# Mutating a minibinder against a DksA/TraR zinc finger protein

The target is a bacterial zinc finger DksA/TraR C4-type domain-containing protein.

Target sequence: MQYPKNLLQPIWEYLKKLETDLLTRKKQIAKEDPFADTARLNDNADDGTEAAEQFGHDQAEAMKGETEGVLSRVRGAMKRIDEGVYGKCMACGSMIDTDRLGIDPTAELCLSCAKKNNK

Starting binder sequence: MSLRERIKRLLRRRLERRLATAPPRAPFVILEITVRGEDGRPYEPPMALAVARSRGRLRESIESLIETLARFLEENFGDQPIQLERALQ

All structures and binding effects described here come from computation rather than measurement.

## P to A at position 23

Problem: Could mutating the binder from P to A at position 23 weaken its interaction with the target?

Solution: Yes, it is predicted to weaken it. The binder's P23 sits in a loop and rests against target D99 and I103. Alanine offers less surface and frees the backbone, which may unsettle the loop, but this variant cannot be placed reliably on the target. The starting design remains the incumbent, the best so far and the basis for the next variant.

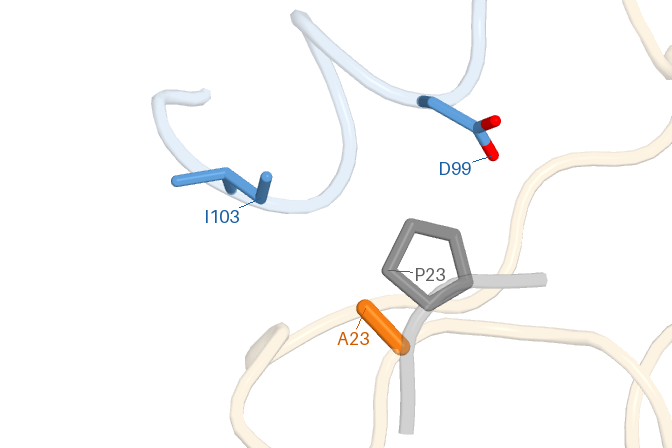
P to A at position 23 beside target D99 and I103, with the old side chain gray, the new one orange and target residues blue. Each close-up shows one of several predicted models, with close polar atoms joined by dashes; the text follows the consensus of the predictions, so the two can differ.

## A to I at position 26

Problem: Is A to I at position 26 expected to increase affinity for the target?

Solution: No; a decrease is expected. In the same binder loop, A26 lies against target G102 and I103. Glycine lets a partner come close to the target helix, so isoleucine may be too bulky here, although there is no dependable structure to confirm it. A26 stays.

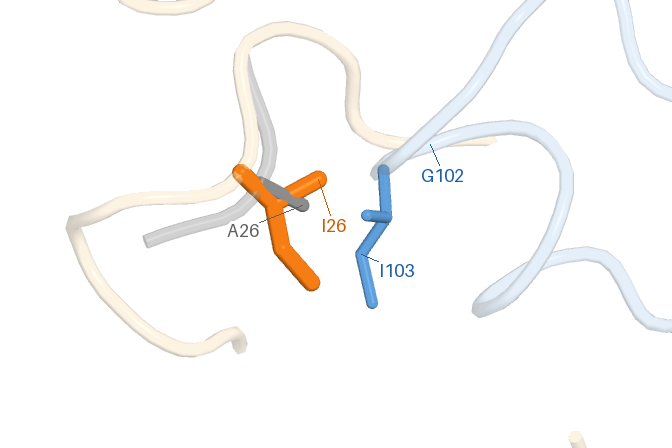
A to I at position 26, with target G102 and I103.

## I to A at position 30, A to R at position 48, L to F at position 65

Problem: Taken together, are I to A at position 30, A to R at position 48 and L to F at position 65 enhancing, neutral or detrimental for affinity?

Solution: Detrimental, by prediction. In the incumbent, I30 on strand 1 meets target I11, T98, L101 and G102. A48 on strand 2 grazes target L7, L8 and M95, and L65 on helix 2 leans on target L7. Trimming I30 plausibly costs hydrophobic contact, but the variant's placement is uncertain and no single mutation can be blamed. The set is dropped.

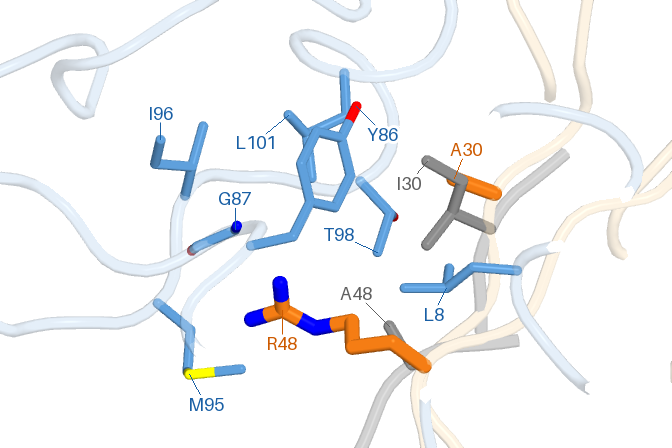
A to R at position 48 and I to A at position 30, with target residues including M95, T98 and L101.

## A to Q at position 48

Problem: How would you evaluate the effect of A to Q at position 48 on affinity?

Solution: Predicted affinity increases. Glutamine keeps alanine's light contact with target L7, L8 and M95 and also brushes Y86, G87 and L101. On strand 1, binder E32 gains contact with target T98. The longer side chain may occupy space that alanine leaves empty, though its own contacts remain faint. This variant becomes the incumbent.

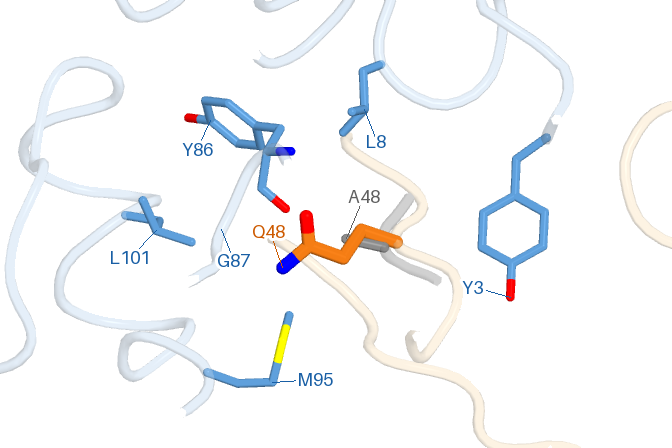
A to Q at position 48, with target Y3, L8, Y86, G87, M95 and L101.

## R to V at position 18, F to D at position 28, E to L at position 32

Problem: In the computational model, do R to V at position 18, F to D at position 28 and E to L at position 32 tighten or loosen the complex?

Solution: They loosen the modelled complex greatly. The incumbent's R18, on helix 1, forms a hydrogen bond with target T98 and a salt bridge with D99. Its F28, on strand 1, nestles among target P10, I11, Y14, G102 and P105, while its E32 meets target M95 and T98. Valine cannot replace arginine's polar bonds, and aspartate would bring charge to a largely nonpolar patch. Either could matter, but no trustworthy binding geometry emerges. The incumbent stands.

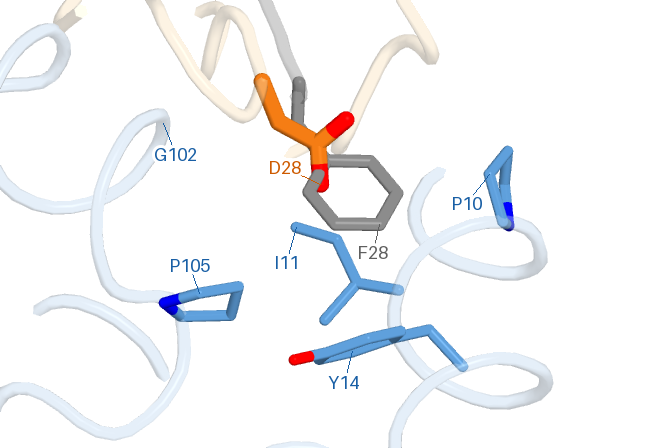
F to D at position 28, overlaid on the earlier design's pose, with target P10, I11, Y14, G102 and P105.

## A to M at position 26

Problem: After A to M at position 26, how well does this binder bind?

Solution: Less well than before, the model predicts. Methionine keeps the loop's contacts with target G102 and I103 and adds D99. However, binder P23 loses target D99 and I103, and binder R18 loses its hydrogen bond to target T98. Together with the isoleucine result, this suggests that bulk here displaces useful neighbours. A26 is retained.

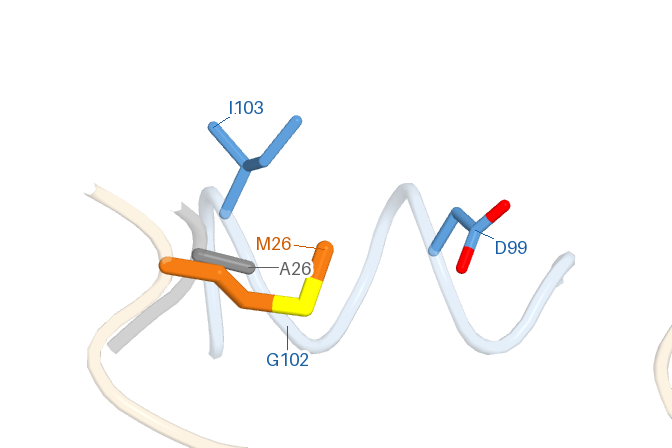
A to M at position 26, with target D99, G102 and I103.

## L to F at position 49

Problem: Could L to F at position 49 weaken the interaction?

Solution: Unlikely; predicted binding stays similar. On strand 2, either side chain rests on target L7, so the ring appears to do the same hydrophobic job as leucine. Binder F28 loses its packing against target G102, with little apparent net cost. The incumbent keeps L49.

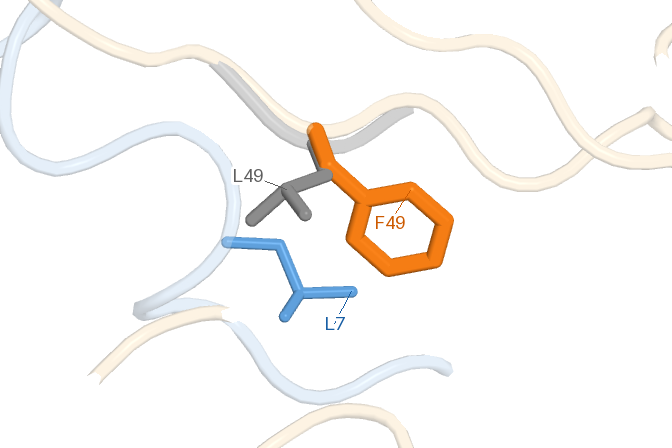
L to F at position 49, with target L7.

## A to K at position 22, F to W at position 28, F to L at position 77

Problem: Are A to K at position 22, F to W at position 28 and F to L at position 77 expected to increase affinity?

Solution: No; a large decrease is expected. In the incumbent, loop residue A22 skims target D99, F28 fills the patch around target I11 and Y14, and F77 on helix 2 touches target M1. Tryptophan may be too large for the patch, but the variant's position on the target is unresolved and the other mutations could contribute. None is kept.

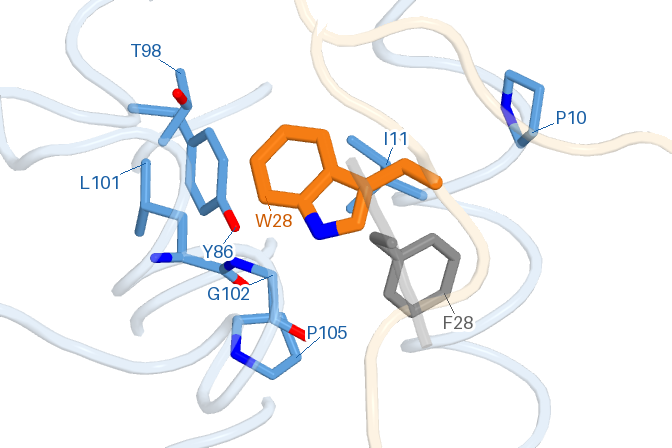
F to W at position 28, with target residues including P10, I11, L101 and P105.

## I to H at position 30, P to D at position 46, F to W at position 72

Problem: How would you classify I to H at position 30, P to D at position 46 and F to W at position 72 together: enhancing, neutral or detrimental?

Solution: Strongly detrimental to computed affinity. The incumbent's I30 contacts target I11, T98 and L101, its loop residue P46 meets target M95, and its F72 on helix 2 covers target M1, Y3 and P4. Adding polarity, charge and bulk at these mostly nonpolar contacts may spoil the fit. The effects cannot be separated, and the new contacts are too uncertain to read. The incumbent is unchanged.

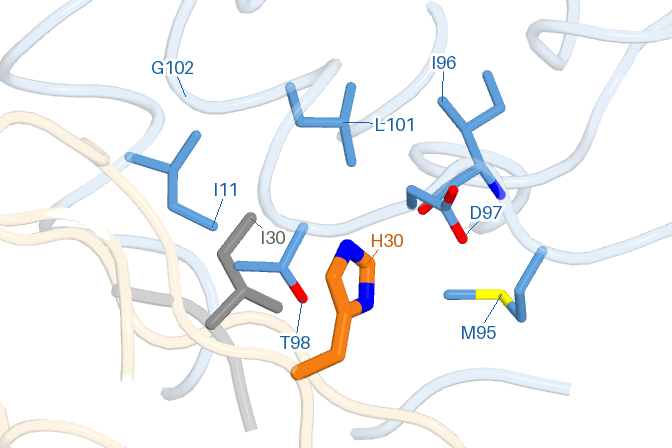
I to H at position 30, with target residues including I11, T98 and L101.

## A to V at position 50

Problem: What effect does A to V at position 50 have on affinity?

Solution: No discernible effect is predicted. Valine preserves strand 2's backbone hydrogen bond with target L7 and its contacts with L8 and I11, and it adds P10. Meanwhile, binder P27, I30 and L49 lose contact with target I103, I11 and L7, respectively. The gain and losses may cancel, and A50 stays.

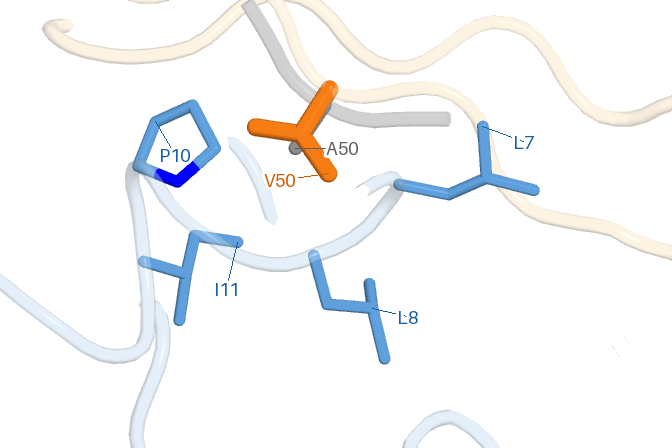
A to V at position 50, with target L7, L8, P10 and I11.

## P to Q at position 27

Problem: In the model, does P to Q at position 27 tighten or loosen the complex?

Solution: It tightens the modelled complex. The loop proline leans on target I103, whereas glutamine lies against target Y14, hydrogen bonds to it and makes a backbone hydrogen bond with target G102. Replacing proline frees the backbone and supplies a polar side chain, which probably enables these bonds. They appear to outweigh the packing lost between binder A26 and target I103, and between binder F28 and target G102. Q27 joins the incumbent.

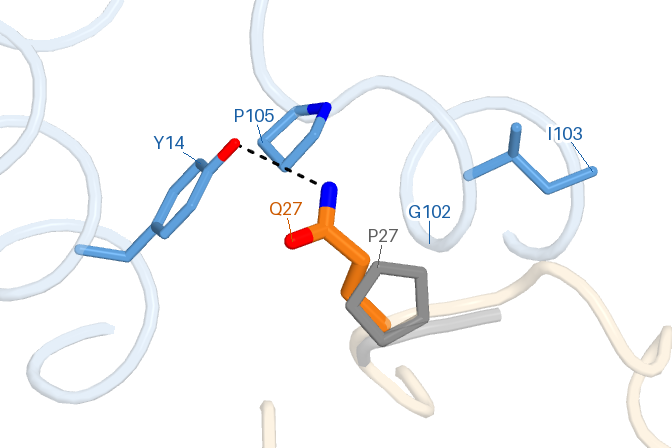
P to Q at position 27, with target Y14, G102, I103 and P105.

## S to Q at position 61

Problem: After S to Q at position 61, how well does the binder bind?

Solution: Better than before, according to the prediction. On helix 2, serine has no consistent contact with the target, and glutamine only just reaches target P10. Binder Y43, L65 and T68 gain contacts with target M1, L7 and P4, respectively, while binder L69 eases away from L7. The direct contact explains little, so a subtle resettling of the helix may be responsible. Q61 is carried forward.

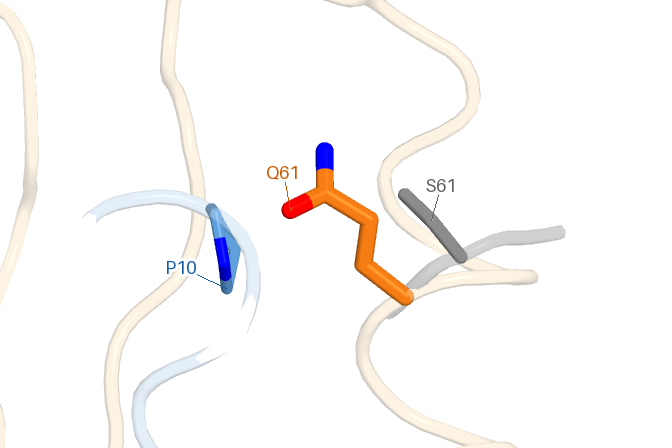
S to Q at position 61, with target P10.

## E to D at position 44

Problem: Could E to D at position 44 weaken the interaction?

Solution: Unlikely; it is expected to stay similar. The loop glutamate grazes target Y3, while the shorter aspartate forms a salt bridge with target K88. Pairing charges means giving up some contact with water, which may be why the bridge brings no clear gain. E44 remains.

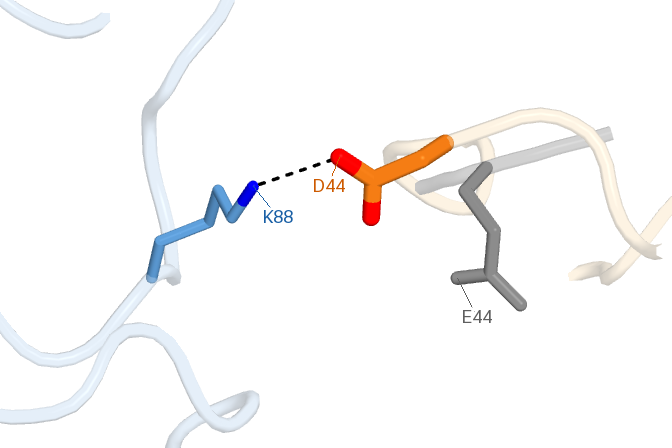
E to D at position 44, with target K88.

## L to W at position 49

Problem: Is L to W at position 49 expected to increase affinity?

Solution: No; a large decrease is expected. Tryptophan still touches target L7, and binder F72 gains target Q2. However, binder P45 loses target Y3, binder A50 loses target L8, and binder T68 loses its hydrogen bond to target N6. Since phenylalanine is tolerated here, the double ring probably exceeds the available room and disturbs its surroundings. L49 is kept.

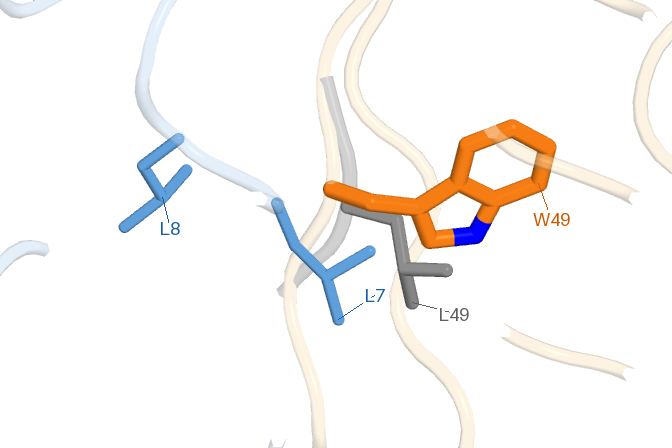
L to W at position 49, with target L7 and L8.

## R to T at position 18, F to T at position 28, L to V at position 69

Problem: Is the combination of R to T at position 18, F to T at position 28 and L to V at position 69 enhancing, neutral or detrimental?

Solution: Strongly detrimental to predicted affinity. Threonine can reproduce neither binder R18's salt bridge with target D99 nor binder F28's broad coverage of target P10, I11, Y14 and P105. Binder L69, on helix 2, only skims target L7 in the incumbent. The threonines seem the likelier causes, but neither is tested alone and the variant has no reliable bound structure. The incumbent holds.

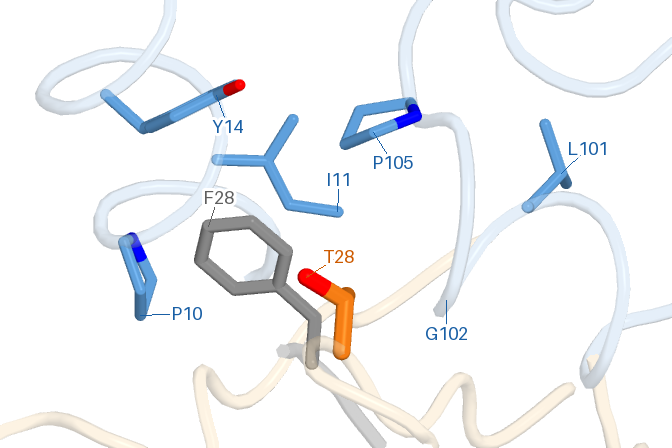
F to T at position 28, overlaid on the earlier design's pose, with target residues including P10, I11, Y14 and P105.

## Q to R at position 48, L to G at position 65, I to A at position 82

Problem: How would you evaluate the joint effect of Q to R at position 48, L to G at position 65 and I to A at position 82?

Solution: Predicted affinity increases. Arginine keeps strand 2's contact with target M95, adds T98 and hydrogen bonds to the backbone of target I96. Glycine on helix 2 gives up most contact with target L7, which binder L69 regains. Position 82, on helix 3, makes no lasting target contact in either form. Binder I30, E32 and Y43 lose target I11, T98 and M1, respectively.

Arginine's long stem and hydrogen-bonding tip plausibly suit this site, but the credit belongs to the set: R48 also appears in the earlier, poorer variant with A30 and F65. All three mutations enter the incumbent.

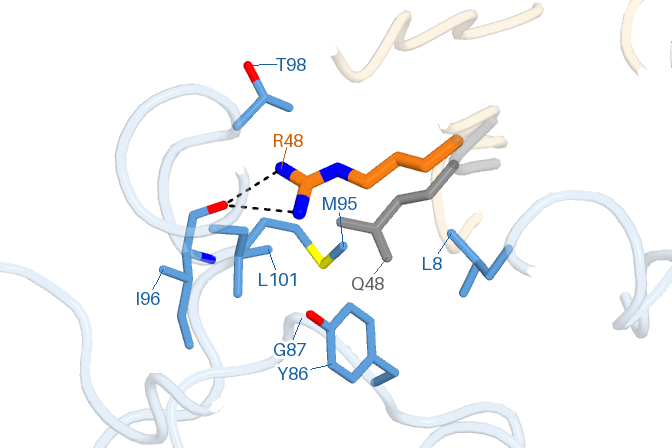
Q to R at position 48, with target residues including M95, I96 and T98.

## The resulting design

The best design overall is predicted to bind far better than the start, and its interface is modelled with confidence. It carries P to Q at position 27, A to R at position 48, S to Q at position 61, L to G at position 65 and I to A at position 82.

Final binder sequence: MSLRERIKRLLRRRLERRLATAPPRAQFVILEITVRGEDGRPYEPPMRLAVARSRGRLREQIESGIETLARFLEENFGDQPAQLERALQ

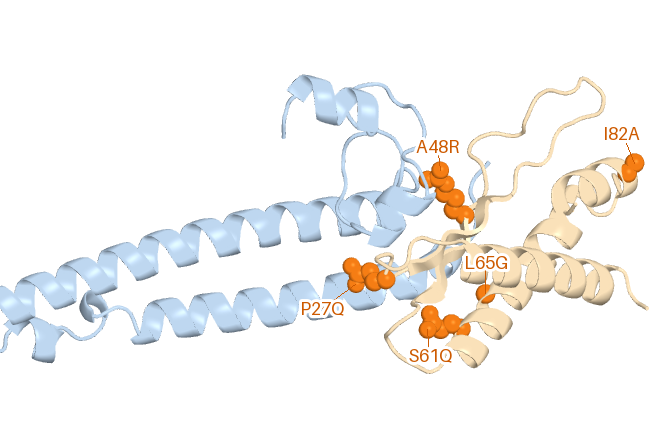
The whole final complex, with the target pale blue, the binder pale orange and side chains that differ from the start as orange spheres.

## What this target wants from a binder

The predictions favor a hydrophobic centre secured by backbone hydrogen bonds, from binder Q27 and F28 to target G102 and from binder A50 to target L7. Binder F28 covers target P10, I11, Y14 and P105, and binder I30 meets target T98 and L101. Every variant that changes either fares worse, though always alongside other mutations. Binder L49 and L69 flank target L7, while the aromatic F72 and F77 cover the target's N-terminal end.

Around this centre, the favored design uses long polar side chains: R18 at target T98 and D99, Q27 at target Y14, Q61 near target P10, and R48 by target M95, where glutamine also improves on alanine.

The predictions also favor keeping the binder's proline at position 23 and small alanine at position 26, and they argue against tryptophan at position 49. An added contact, even a salt bridge, need not raise computed affinity, so judge each side chain together with what its neighbours gain or lose.